# Editing a nanobody against Flammeovirga thiamine pyrophosphokinase

Target, thiamine pyrophosphokinase from Flammeovirga: MSSHHIVRDDQEPAVLVLHIDEANLEYIQSLLEWSPIVIAVEETLEKLLSMDIKVDWVLVRESYLEKARILMQNQVPYKLEILLHEELNDAFNWLKTEGHKAVNVILKEFSKEQESFFLKQDYLKTVVTFFENKRGIIAKQDKYEKWLKKGVSLLFKAERTENLNHTQGDIWEVKEDGMIIIDAQPPYFVFEYLT

Starting nanobody: QVQLVESGGSLVQPGGSLRLSCAASGRTSSLSSMGWFRQAPGKEREFVAAINLLAEFINYADSAKGRFTLSRDNTKNTVYLQMNSLKPDDTAVYYCAAKVPGRGRIGPDGMDYWGQGTQVTVSS

Predicted starting complex, target first:
């Protein structure tokens, strides 16, 4: 009787920190309470370390390698990879190679190119994004349902909704405490404004 | 601030199933996690399962994987622990716990709110 390797998919989502500032620090720290793998890039490594945040994976250009090693000299274990292409692409390939199934991505902005990248990848089970006080998830079915308190703001594009008032642009507000429904062609992002 | 009330603990035979529930009330919108711990006689309280509400991810202890399923009723701020294929080693008081954002790791010392516990006994 032959056996195959067993894939584990119960690991806490990694946290890919592409941007860190005063506005997102509390959110990052809340994620760290789960002791996730923390992935830093060249632009965030020093700030994360200055705040006594343990960094597990470092993704930097070759020209930054020696500085990264010096910055990391008092932390063991860690992993280091050279950035060959683009931070999202290389980080997601790294996650896939290491068998991770989920990630939180902390961003400065949310471009159309990044949106397309997240929506097209099909290896990670869960991708949660955060930028500008908005937490974004990918709806993978026609209907997205969630219980939310009255007054919560959401950002999404949709054909139909329930329990939501359109305010301006793609911004919506929860009418009453209870279930909201968003009806749109998957996959698409739904962002929740955090308070 | 947040009150947690467990229910569903009972006596069951080995191989049986049981569903625990935990209803949360009060300032529940500030929670970053809800889940279950357990404490067997003579042992330390240990993690069983919890939802990371920020990452939308459910974590299970190794002893629970494949047998227990945590789920959430979005309409009632209630989490459930469906326990299947129960073994005598699962005998314990099961505690609901919840956490608000703050410094500290998920664990027995890091949770902010606890229920009073519900007894689960697995014996023939």
């Amino acid at each position: 009787m032959s056996s195959h390797h067993i894939v584990r998919d119960d690991q806490e989502p990694a946290v890919l920190v592409l941007h860190i500032d005063e506005a997102n620090l509390e959110y990052i720290q809340s994620l760290l309470e789960w002791s996730p793998i923390v992935i830093a890039v060249e632009e965030t490594l020093e700030k994360l370390l200055s705040m006594d945040i343990k960094v597990d994976w470092v993704l930097v250009r070759e020209s930054y390698l020696e500085k990264a090693r010096i910055l990391m000299q008092n932390q063991v274990p860690y992993k280091l990879e050279i950035l060959l292409h683009e931070e999202l692409n290389d980080a997601f390939n790294w996650l896939k190679t290491e068998g991770h199934k989920a990630v939180n991505v902390i961003l400065k902005e949310f471009s159309k190119e990044q949106e397309s990248f997240f929506l097209k990848q099909d290896y990670l089970k869960t991708v949660v994004t955060f930028f500008e006080n908005k937490r974004g998830i990918i709806a993978k079915q026609d209907k997205y349902e969630k219980w939310l308190k009255k007054g919560v703001s959401l950002l999404f594009k949709a054909e139909r909704t329930e329990n939501l008032n359109h305010t301006q642009g793609d911004i919506w507000e929860v009418k009453e405490d209870g279930m909201i429904i968003i009806d749109a062609q998957p996959p698409y992002f739904v962002f929740e404004y955090l308070t | 601030q947040v009150q947690l009330v467990e229910s569903g603990g009972s006596l069951v035979q080995p191989g049986g199933s049981l569903r625990l529930s935990c209803a949360a009330s009060g300032r529940t919108s500030s929670l970053s996690s809800m889940g279950w711990f357990r404490q067997a006689p003579g042992k330390e309280r240990e993690f069983v399962a919890a939802i990371n509400l920020l990452a939308e991810f459910i974590n299970y202890a190794d002893s629970a994987k494949g047998r227990f399923t945590l789920s959430r009723d979005n309409t009632k701020n209630t989490v459930y622990l469906q326990m299947n294929s129960l073994k005598p080693d699962d005998t314990a008081v099961y505690y609901c716990a919840a956490k608000v954002p703050g410094r500290g790791r998920i664990g027995p010392d890091g949770m902010d709110y606890w229920g009073q516990g519900t007894q689960v006994t697995v014996s023939s």

Every structure and binding effect described here was computed, not measured. Numbering is sequential along each chain, not by an antibody scheme.

The site included a helical stretch of the target bearing Glu33 and Trp34, a loop bearing Glu12 and Pro13, and strands bearing Asn104 and Arg135. The binder's CDR3 met Glu33, all three CDRs touched Trp34, and CDR2 extended over the loop and strands. Each trial edited the best design so far, called the parent sequence.

## Trial 1: p.Phe57Leu + p.Gly102Leu

The predicted effect of p.Phe57Leu + p.Gly102Leu on affinity was strongly detrimental. Binder Phe57 had lain against target Asp10 through Pro13 and Ala102, while binder Gly102 had hydrogen-bonded through its backbone to target Glu33. The variant could not be placed reliably. Losing the aromatic face or crowding CDR3 could each have been responsible.

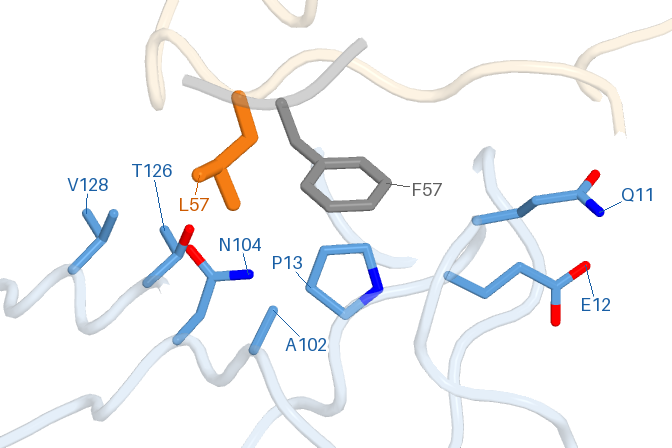
p.Phe57Leu near target Glu12, Pro13 and Ala102, with the old side chain gray, the new one orange and target residues blue. Throughout, dashed lines are the polar contacts of just the one model drawn; the text goes by what most predictions agree on, which may be fewer bonds.

## Trial 2: p.Val100Asp + p.Gly107Arg

Against the parent sequence, p.Val100Asp + p.Gly107Arg was predicted to give a much poorer binder. Binder Val100 had only grazed target Glu33, and binder Gly107 had made no lasting contact. No dependable pose emerged, which those contacts did not explain.

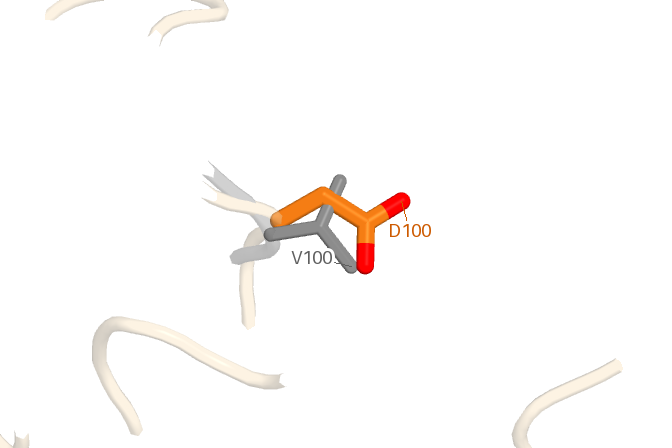
p.Val100Asp, overlaid on the parent sequence's pose.

## Trial 3: p.Ser33Lys

In the model, p.Ser33Lys was highly detrimental to binding. Binder Ser33 had rested against target Trp34, and with lysine the pose became uncertain. A long, charged side chain probably fitted badly beside the indole ring.

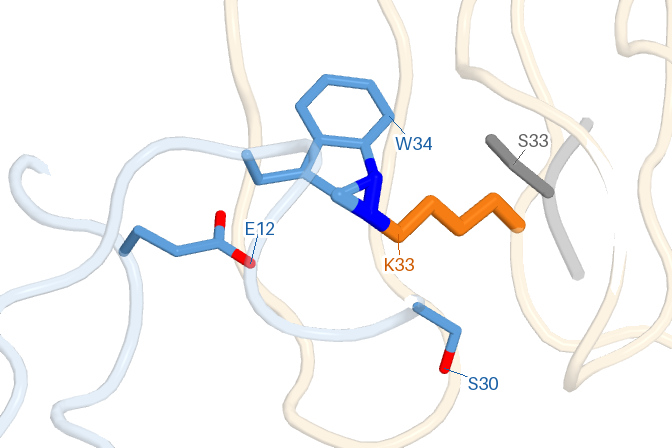
p.Ser33Lys with target Glu12, Ser30 and Trp34.

## Trial 4: p.Ser32Gly

The expected effect of p.Ser32Gly on affinity was severely detrimental. Binder Ser32 had merely brushed target Trp34, yet the variant had no reliable pose. Contacts offered little explanation, although glycine may have loosened CDR1.

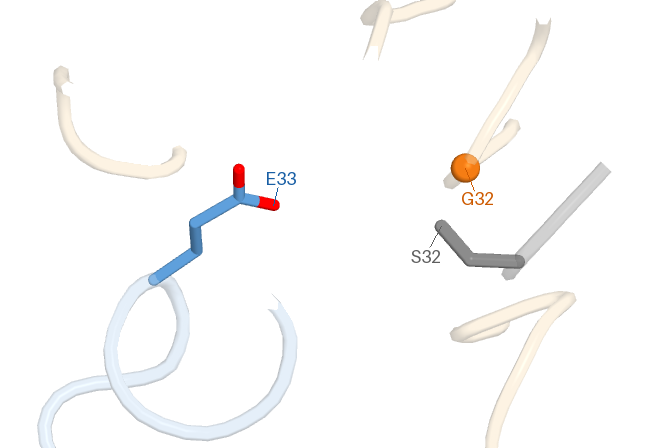
p.Ser32Gly with target Glu33.

## Trial 5: p.Arg103Ser

Compared with the parent sequence, p.Arg103Ser was predicted to make a better binder. Both residues hydrogen-bonded to target Glu33 through the binder's backbone, so that bond did not require arginine. The unchanged contact left the gain unexplained. The edit was carried forward.

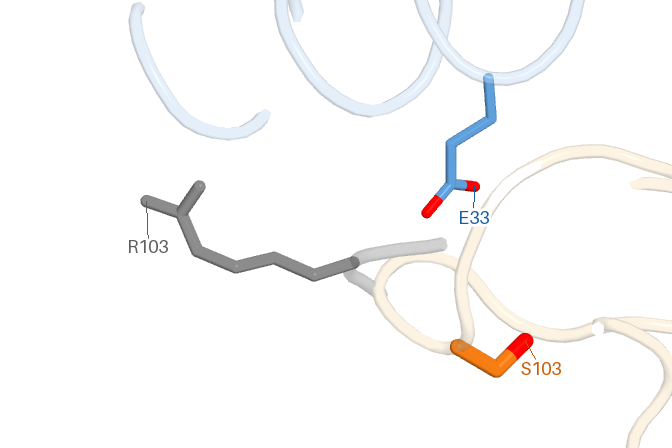
p.Arg103Ser with target Glu33, the two binders overlaid.

## Trial 6: p.Ser33Arg + p.Arg105Gln

Relative to the new parent sequence, p.Ser33Arg + p.Arg105Gln was computed to be very detrimental to binding. Binder Ser33 had touched target Trp34, and binder Arg105 had hydrogen-bonded to target Ser35. No trustworthy pose remained. Arginine at 33 recalled the earlier lysine, but its effect was not isolated.

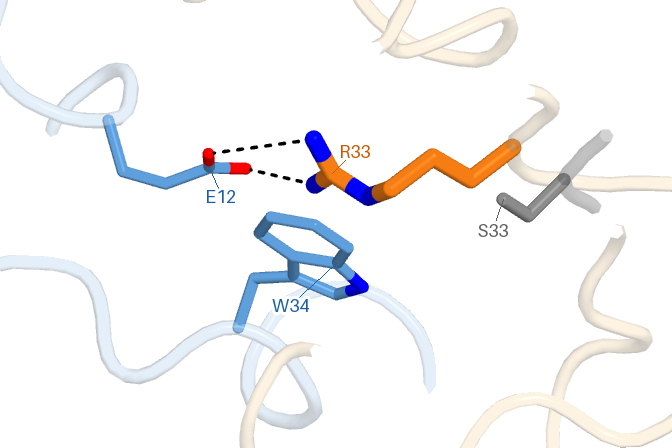
p.Ser33Arg with target Glu12 and Trp34.

## Trial 7: p.Ser29Gly + p.Ser33Leu

The modelled effect of p.Ser29Gly + p.Ser33Leu on affinity was detrimental. Binder position 29 lost a faint contact with target Lys149, while binder Leu33 still met target Trp34. Binder Lys65 gained a salt bridge to target Asp10, but target Glu33 lost packing from binder Lys99 and backbone hydrogen bonds from binder Ser103 and Gly104. Leucine's bulk may have displaced CDR3.

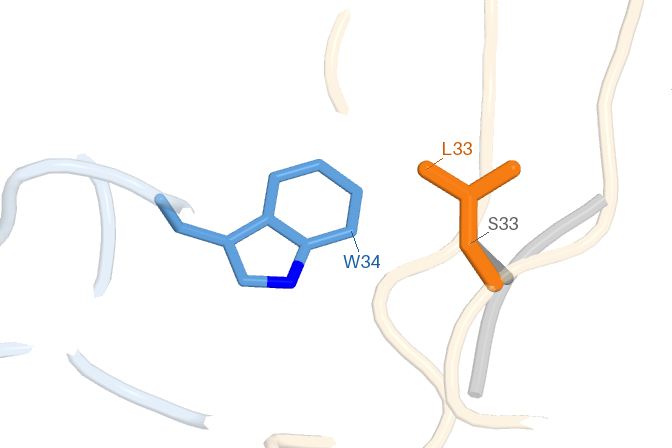
p.Ser33Leu with target Trp34.

## Trial 8: p.Ser29Arg + p.Val100Leu

The pair p.Ser29Arg + p.Val100Leu was predicted to leave binding about the same. Binder Arg29 reached target Val152, formed a salt bridge with target Glu192 and hydrogen-bonded to the backbone of target Tyr193. Binder Leu100, like valine, only skimmed target Glu33. The cost of ordering an exposed arginine perhaps offset its new contacts. Neither edit was kept.

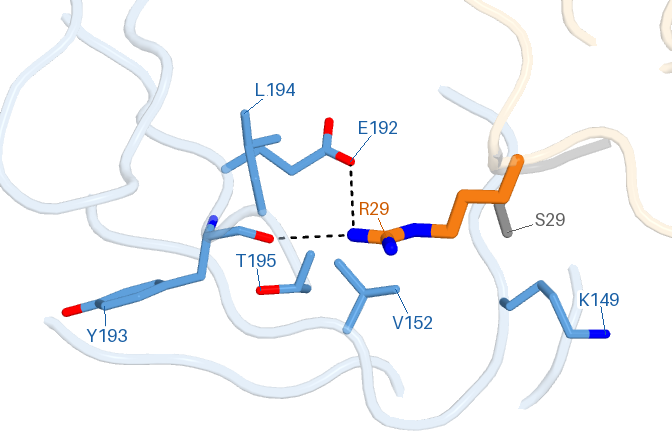
p.Ser29Arg with target Lys149, Val152, Glu192 and Tyr193.

## Trial 9: p.Ile51Asp + p.Ala55Ser

In the model, p.Ile51Asp + p.Ala55Ser was beneficial for binding. Binder Ser55 kept alanine's contact with target Pro13 and added a hydrogen bond to target Asn104, whose amide suits a small hydroxyl partner. Binder position 51 remained marginal to target Trp34. Elsewhere, binder Glu56 gained a salt bridge to target Lys146, and binder Asn74 met target Trp147. Serine offered the more visible explanation, but neither edit was tested alone. Both were carried forward.

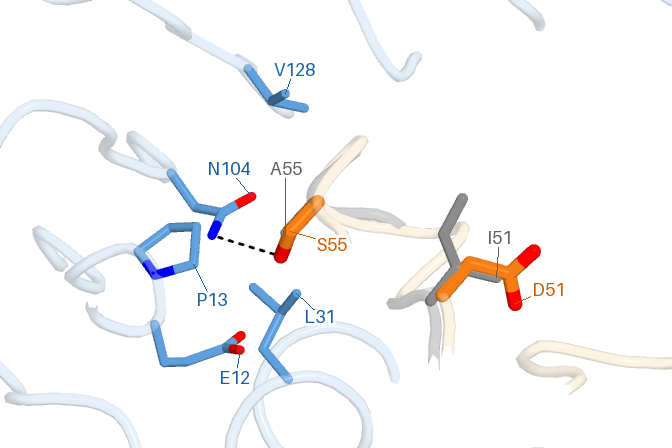
p.Ile51Asp + p.Ala55Ser with target Pro13, Asn104 and Val128.

## Trial 10: p.Asp51His + p.Leu54Ala

The predicted effect of p.Asp51His + p.Leu54Ala on affinity was strongly detrimental. Binder Leu54 had nestled against target Ser30 and Leu31, whereas binder Asp51 had scarcely reached the target. The variant lacked a reliable pose. Alanine probably sacrificed hydrophobic packing, though histidine may also have disturbed CDR2.

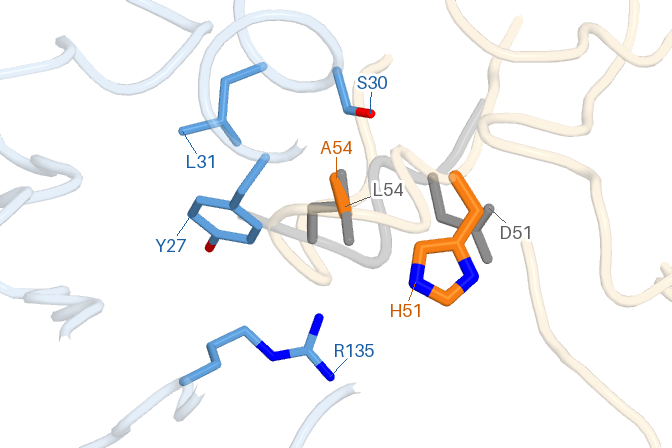
p.Asp51His + p.Leu54Ala with target Tyr27, Ser30, Leu31 and Arg135.

## Trial 11: p.Ser103Lys + p.Gly107Arg

Against the parent sequence, p.Ser103Lys + p.Gly107Arg was predicted to give a poorer binder. Binder Lys103 retained the backbone bond to target Glu33, binder Arg107 found no steady partner, and binder Asn52 gained a hydrogen bond to target Trp34. These contacts did not explain the decline, although neither added charge formed a salt bridge with the target.

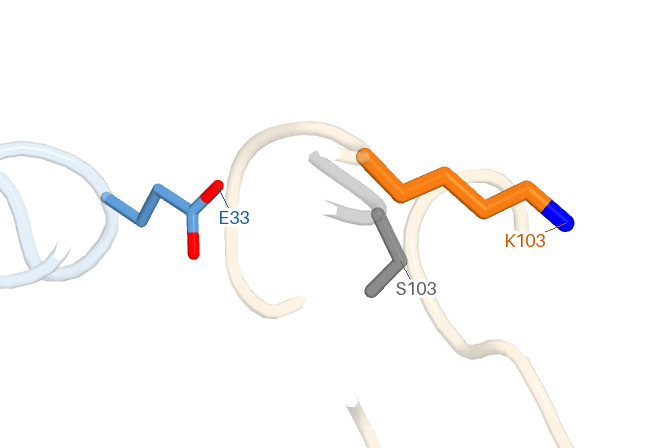
p.Ser103Lys with target Glu33.

## Trial 12: p.Gly102Ser

The edit p.Gly102Ser was expected to be detrimental to binding. Binder Ser102 preserved the backbone hydrogen bond to target Glu33, but binder Gly104 lost its own. Binder Leu54 gained contact with target Tyr27. Glycine permits backbone angles that serine disfavors, so the edit may have reshaped the CDR3 turn.

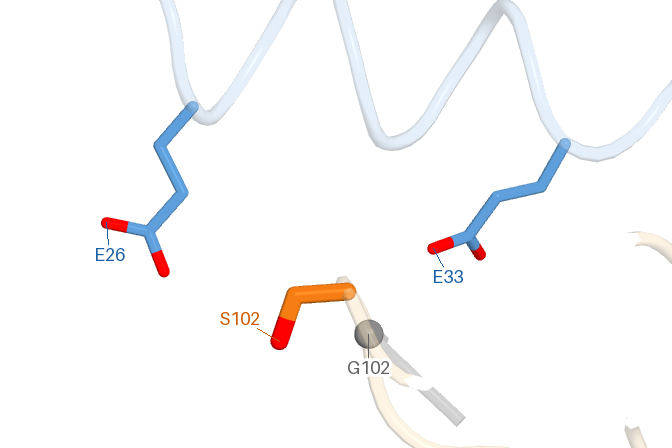
p.Gly102Ser with target Glu26 and Glu33.

## Trial 13: p.Asn52Tyr + p.Leu54Phe

The computed effect of p.Asn52Tyr + p.Leu54Phe on affinity was severely detrimental. Binder Asn52 had hydrogen-bonded to target Glu12 while leaning on target Trp34, and binder Leu54 had fitted against the helix. No convincing pose was found, suggesting too little room for one or both aromatic rings.

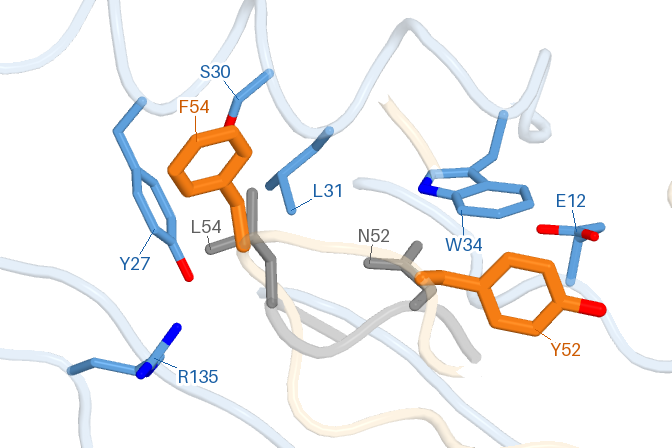
p.Asn52Tyr + p.Leu54Phe with target Glu12, Leu31, Trp34 and Arg135.

## Trial 14: p.Ala50Arg + p.Glu56Gly

The pair p.Ala50Arg + p.Glu56Gly was predicted to make a far poorer binder. Binder Glu56 had formed salt bridges with target Arg135 and Lys146 and touched target Val128 and Ile137. Glycine removed that side chain, while arginine added bulk at binder position 50, near target Trp34. Either could explain why the variant could not be placed with confidence.

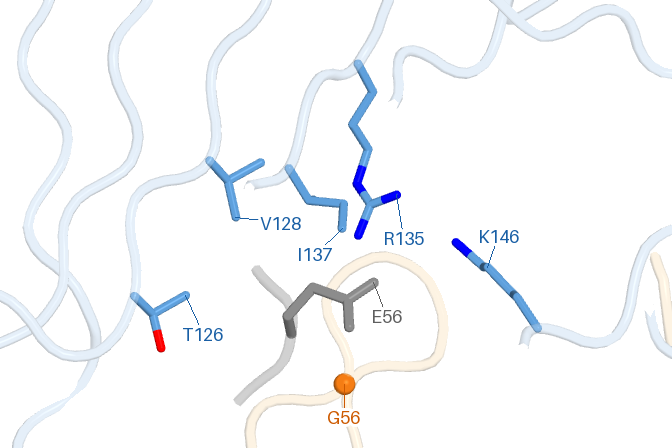
p.Glu56Gly, overlaid on the parent sequence's pose, with target Arg135, Ile137 and Lys146.

## Trial 15: p.Ser33Arg + p.Asn52Lys

In the model, p.Ser33Arg + p.Asn52Lys was highly detrimental to binding. Both original binder residues had lain against target Trp34, and their replacements left no dependable pose. Crowding probably outweighed any attraction to the nearby target Glu12.

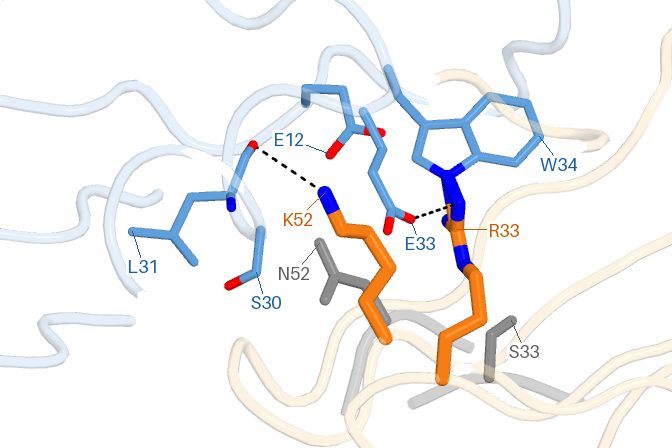
p.Ser33Arg + p.Asn52Lys with target Glu12, Glu33 and Trp34.

## Trial 16: p.Ile106Thr

The expected effect of p.Ile106Thr on affinity was detrimental. Binder Thr106 kept the backbone-to-backbone bond with target Glu33 and the contact with target Trp34, and added a hydrogen bond to the Glu33 backbone. Binder Asn74 lost contact with target Trp147. The extra bond may not have repaid the loss of hydrophobic surface against the indole.

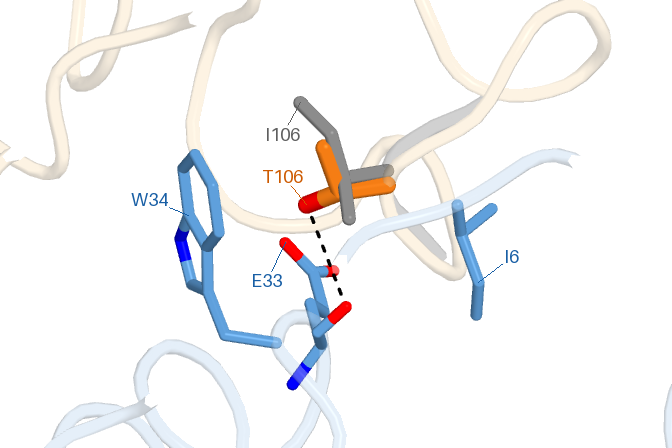
p.Ile106Thr with target Ile6, Glu33 and Trp34.

## Trial 17: p.Ser33Gly + p.Arg105Lys

Against the parent sequence, p.Ser33Gly + p.Arg105Lys was predicted to yield a better binder. Binder Gly33 only grazed target Trp34, and binder Lys99 shifted its packing from target Glu33 to that ring. Binder Lys105, like arginine, made only glancing contact with target Glu33 and Ser35. Binder Glu56 and Asn74 lost contact with target Val128 and Trp147, respectively. Glycine may have made room for Lys99, but the edits were not separated. Both were carried forward.

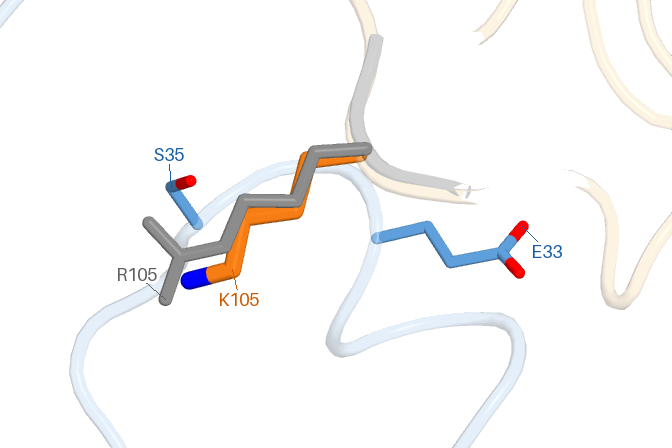
p.Arg105Lys with target Glu33 and Ser35.

## Trial 18: p.Ser55Tyr + p.Gly104Arg

Relative to the new parent sequence, p.Ser55Tyr + p.Gly104Arg was computed to be very detrimental to binding. Binder Tyr55 hydrogen-bonded to target Glu12 and touched target Pro13, Leu31, Asn104 and Val128, but the pose moved. Binder Arg104 lost the backbone bond to target Glu33, although binder Lys99 regained packing there. Binder Leu54 left target Leu31, and binder Glu56 lost its contacts with target Arg135 and Ile137. The added bulk apparently bought new contacts at the expense of established ones.

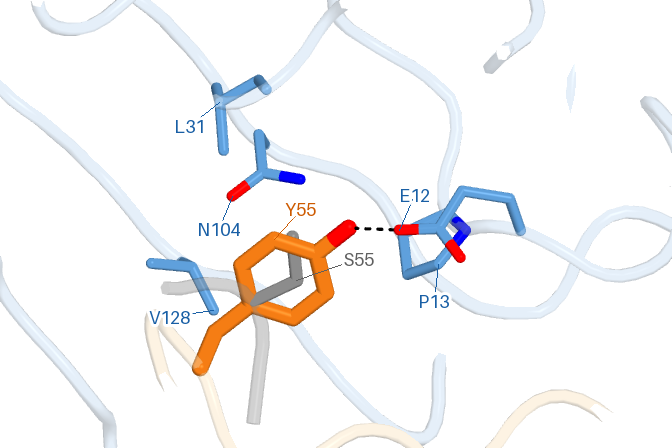
p.Ser55Tyr with target Glu12, Pro13, Leu31, Asn104 and Val128.

## The resulting design

The best design came from trial 17 and was predicted to bind far better than the start. It carried p.Ser33Gly + p.Ile51Asp + p.Ala55Ser + p.Arg103Ser + p.Arg105Lys.

Final sequence: QVQLVESGGSLVQPGGSLRLSCAASGRTSSLSGMGWFRQAPGKEREFVAADNLLSEFINYADSAKGRFTLSRDNTKNTVYLQMNSLKPDDTAVYYCAAKVPGSGKIGPDGMDYWGQGTQVTVSS

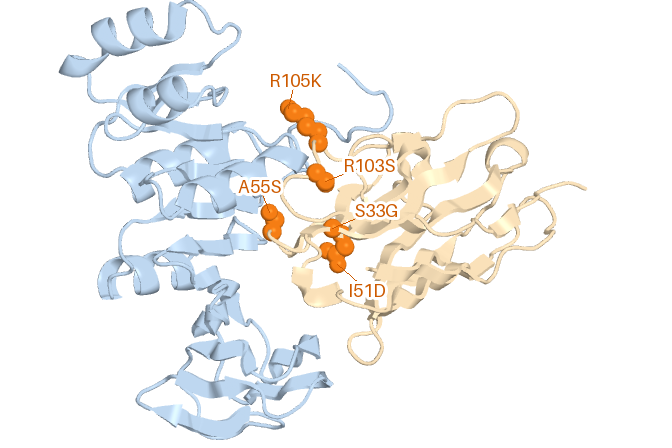
The final complex, with the target pale blue, the binder pale orange and side chains that differ from the start as orange spheres.

## What this target wants from a binder

The predictions favored a close fit around target Glu33 and Trp34. The glutamate was held by a salt bridge from binder Lys99 and by the backbone of binder Gly102, Ser103, Gly104 and Ile106. Single edits supported glycine over serine at 102, serine over arginine at 103, and hydrophobic isoleucine over threonine at 106. The tryptophan was flanked by binder Ala50, Asn52, Lys99 and Ile106, with a very small residue preferred at binder position 33.

In CDR2, where edits came only in pairs, the favored design had compact polar residues at 52 and 55 for target Glu12 and Asn104, leucine at 54 against the helix, glutamate at 56 for target Arg135 and Lys146, and an aromatic ring at 57 over target Pro13.

The predictions argued against bulky or long cationic replacements at binder positions 33, 50 and 52, against enlarging the CDR3 turn residues, and against glycine at binder position 32. Additional contacts alone did not ensure better predicted binding, particularly when existing ones were displaced.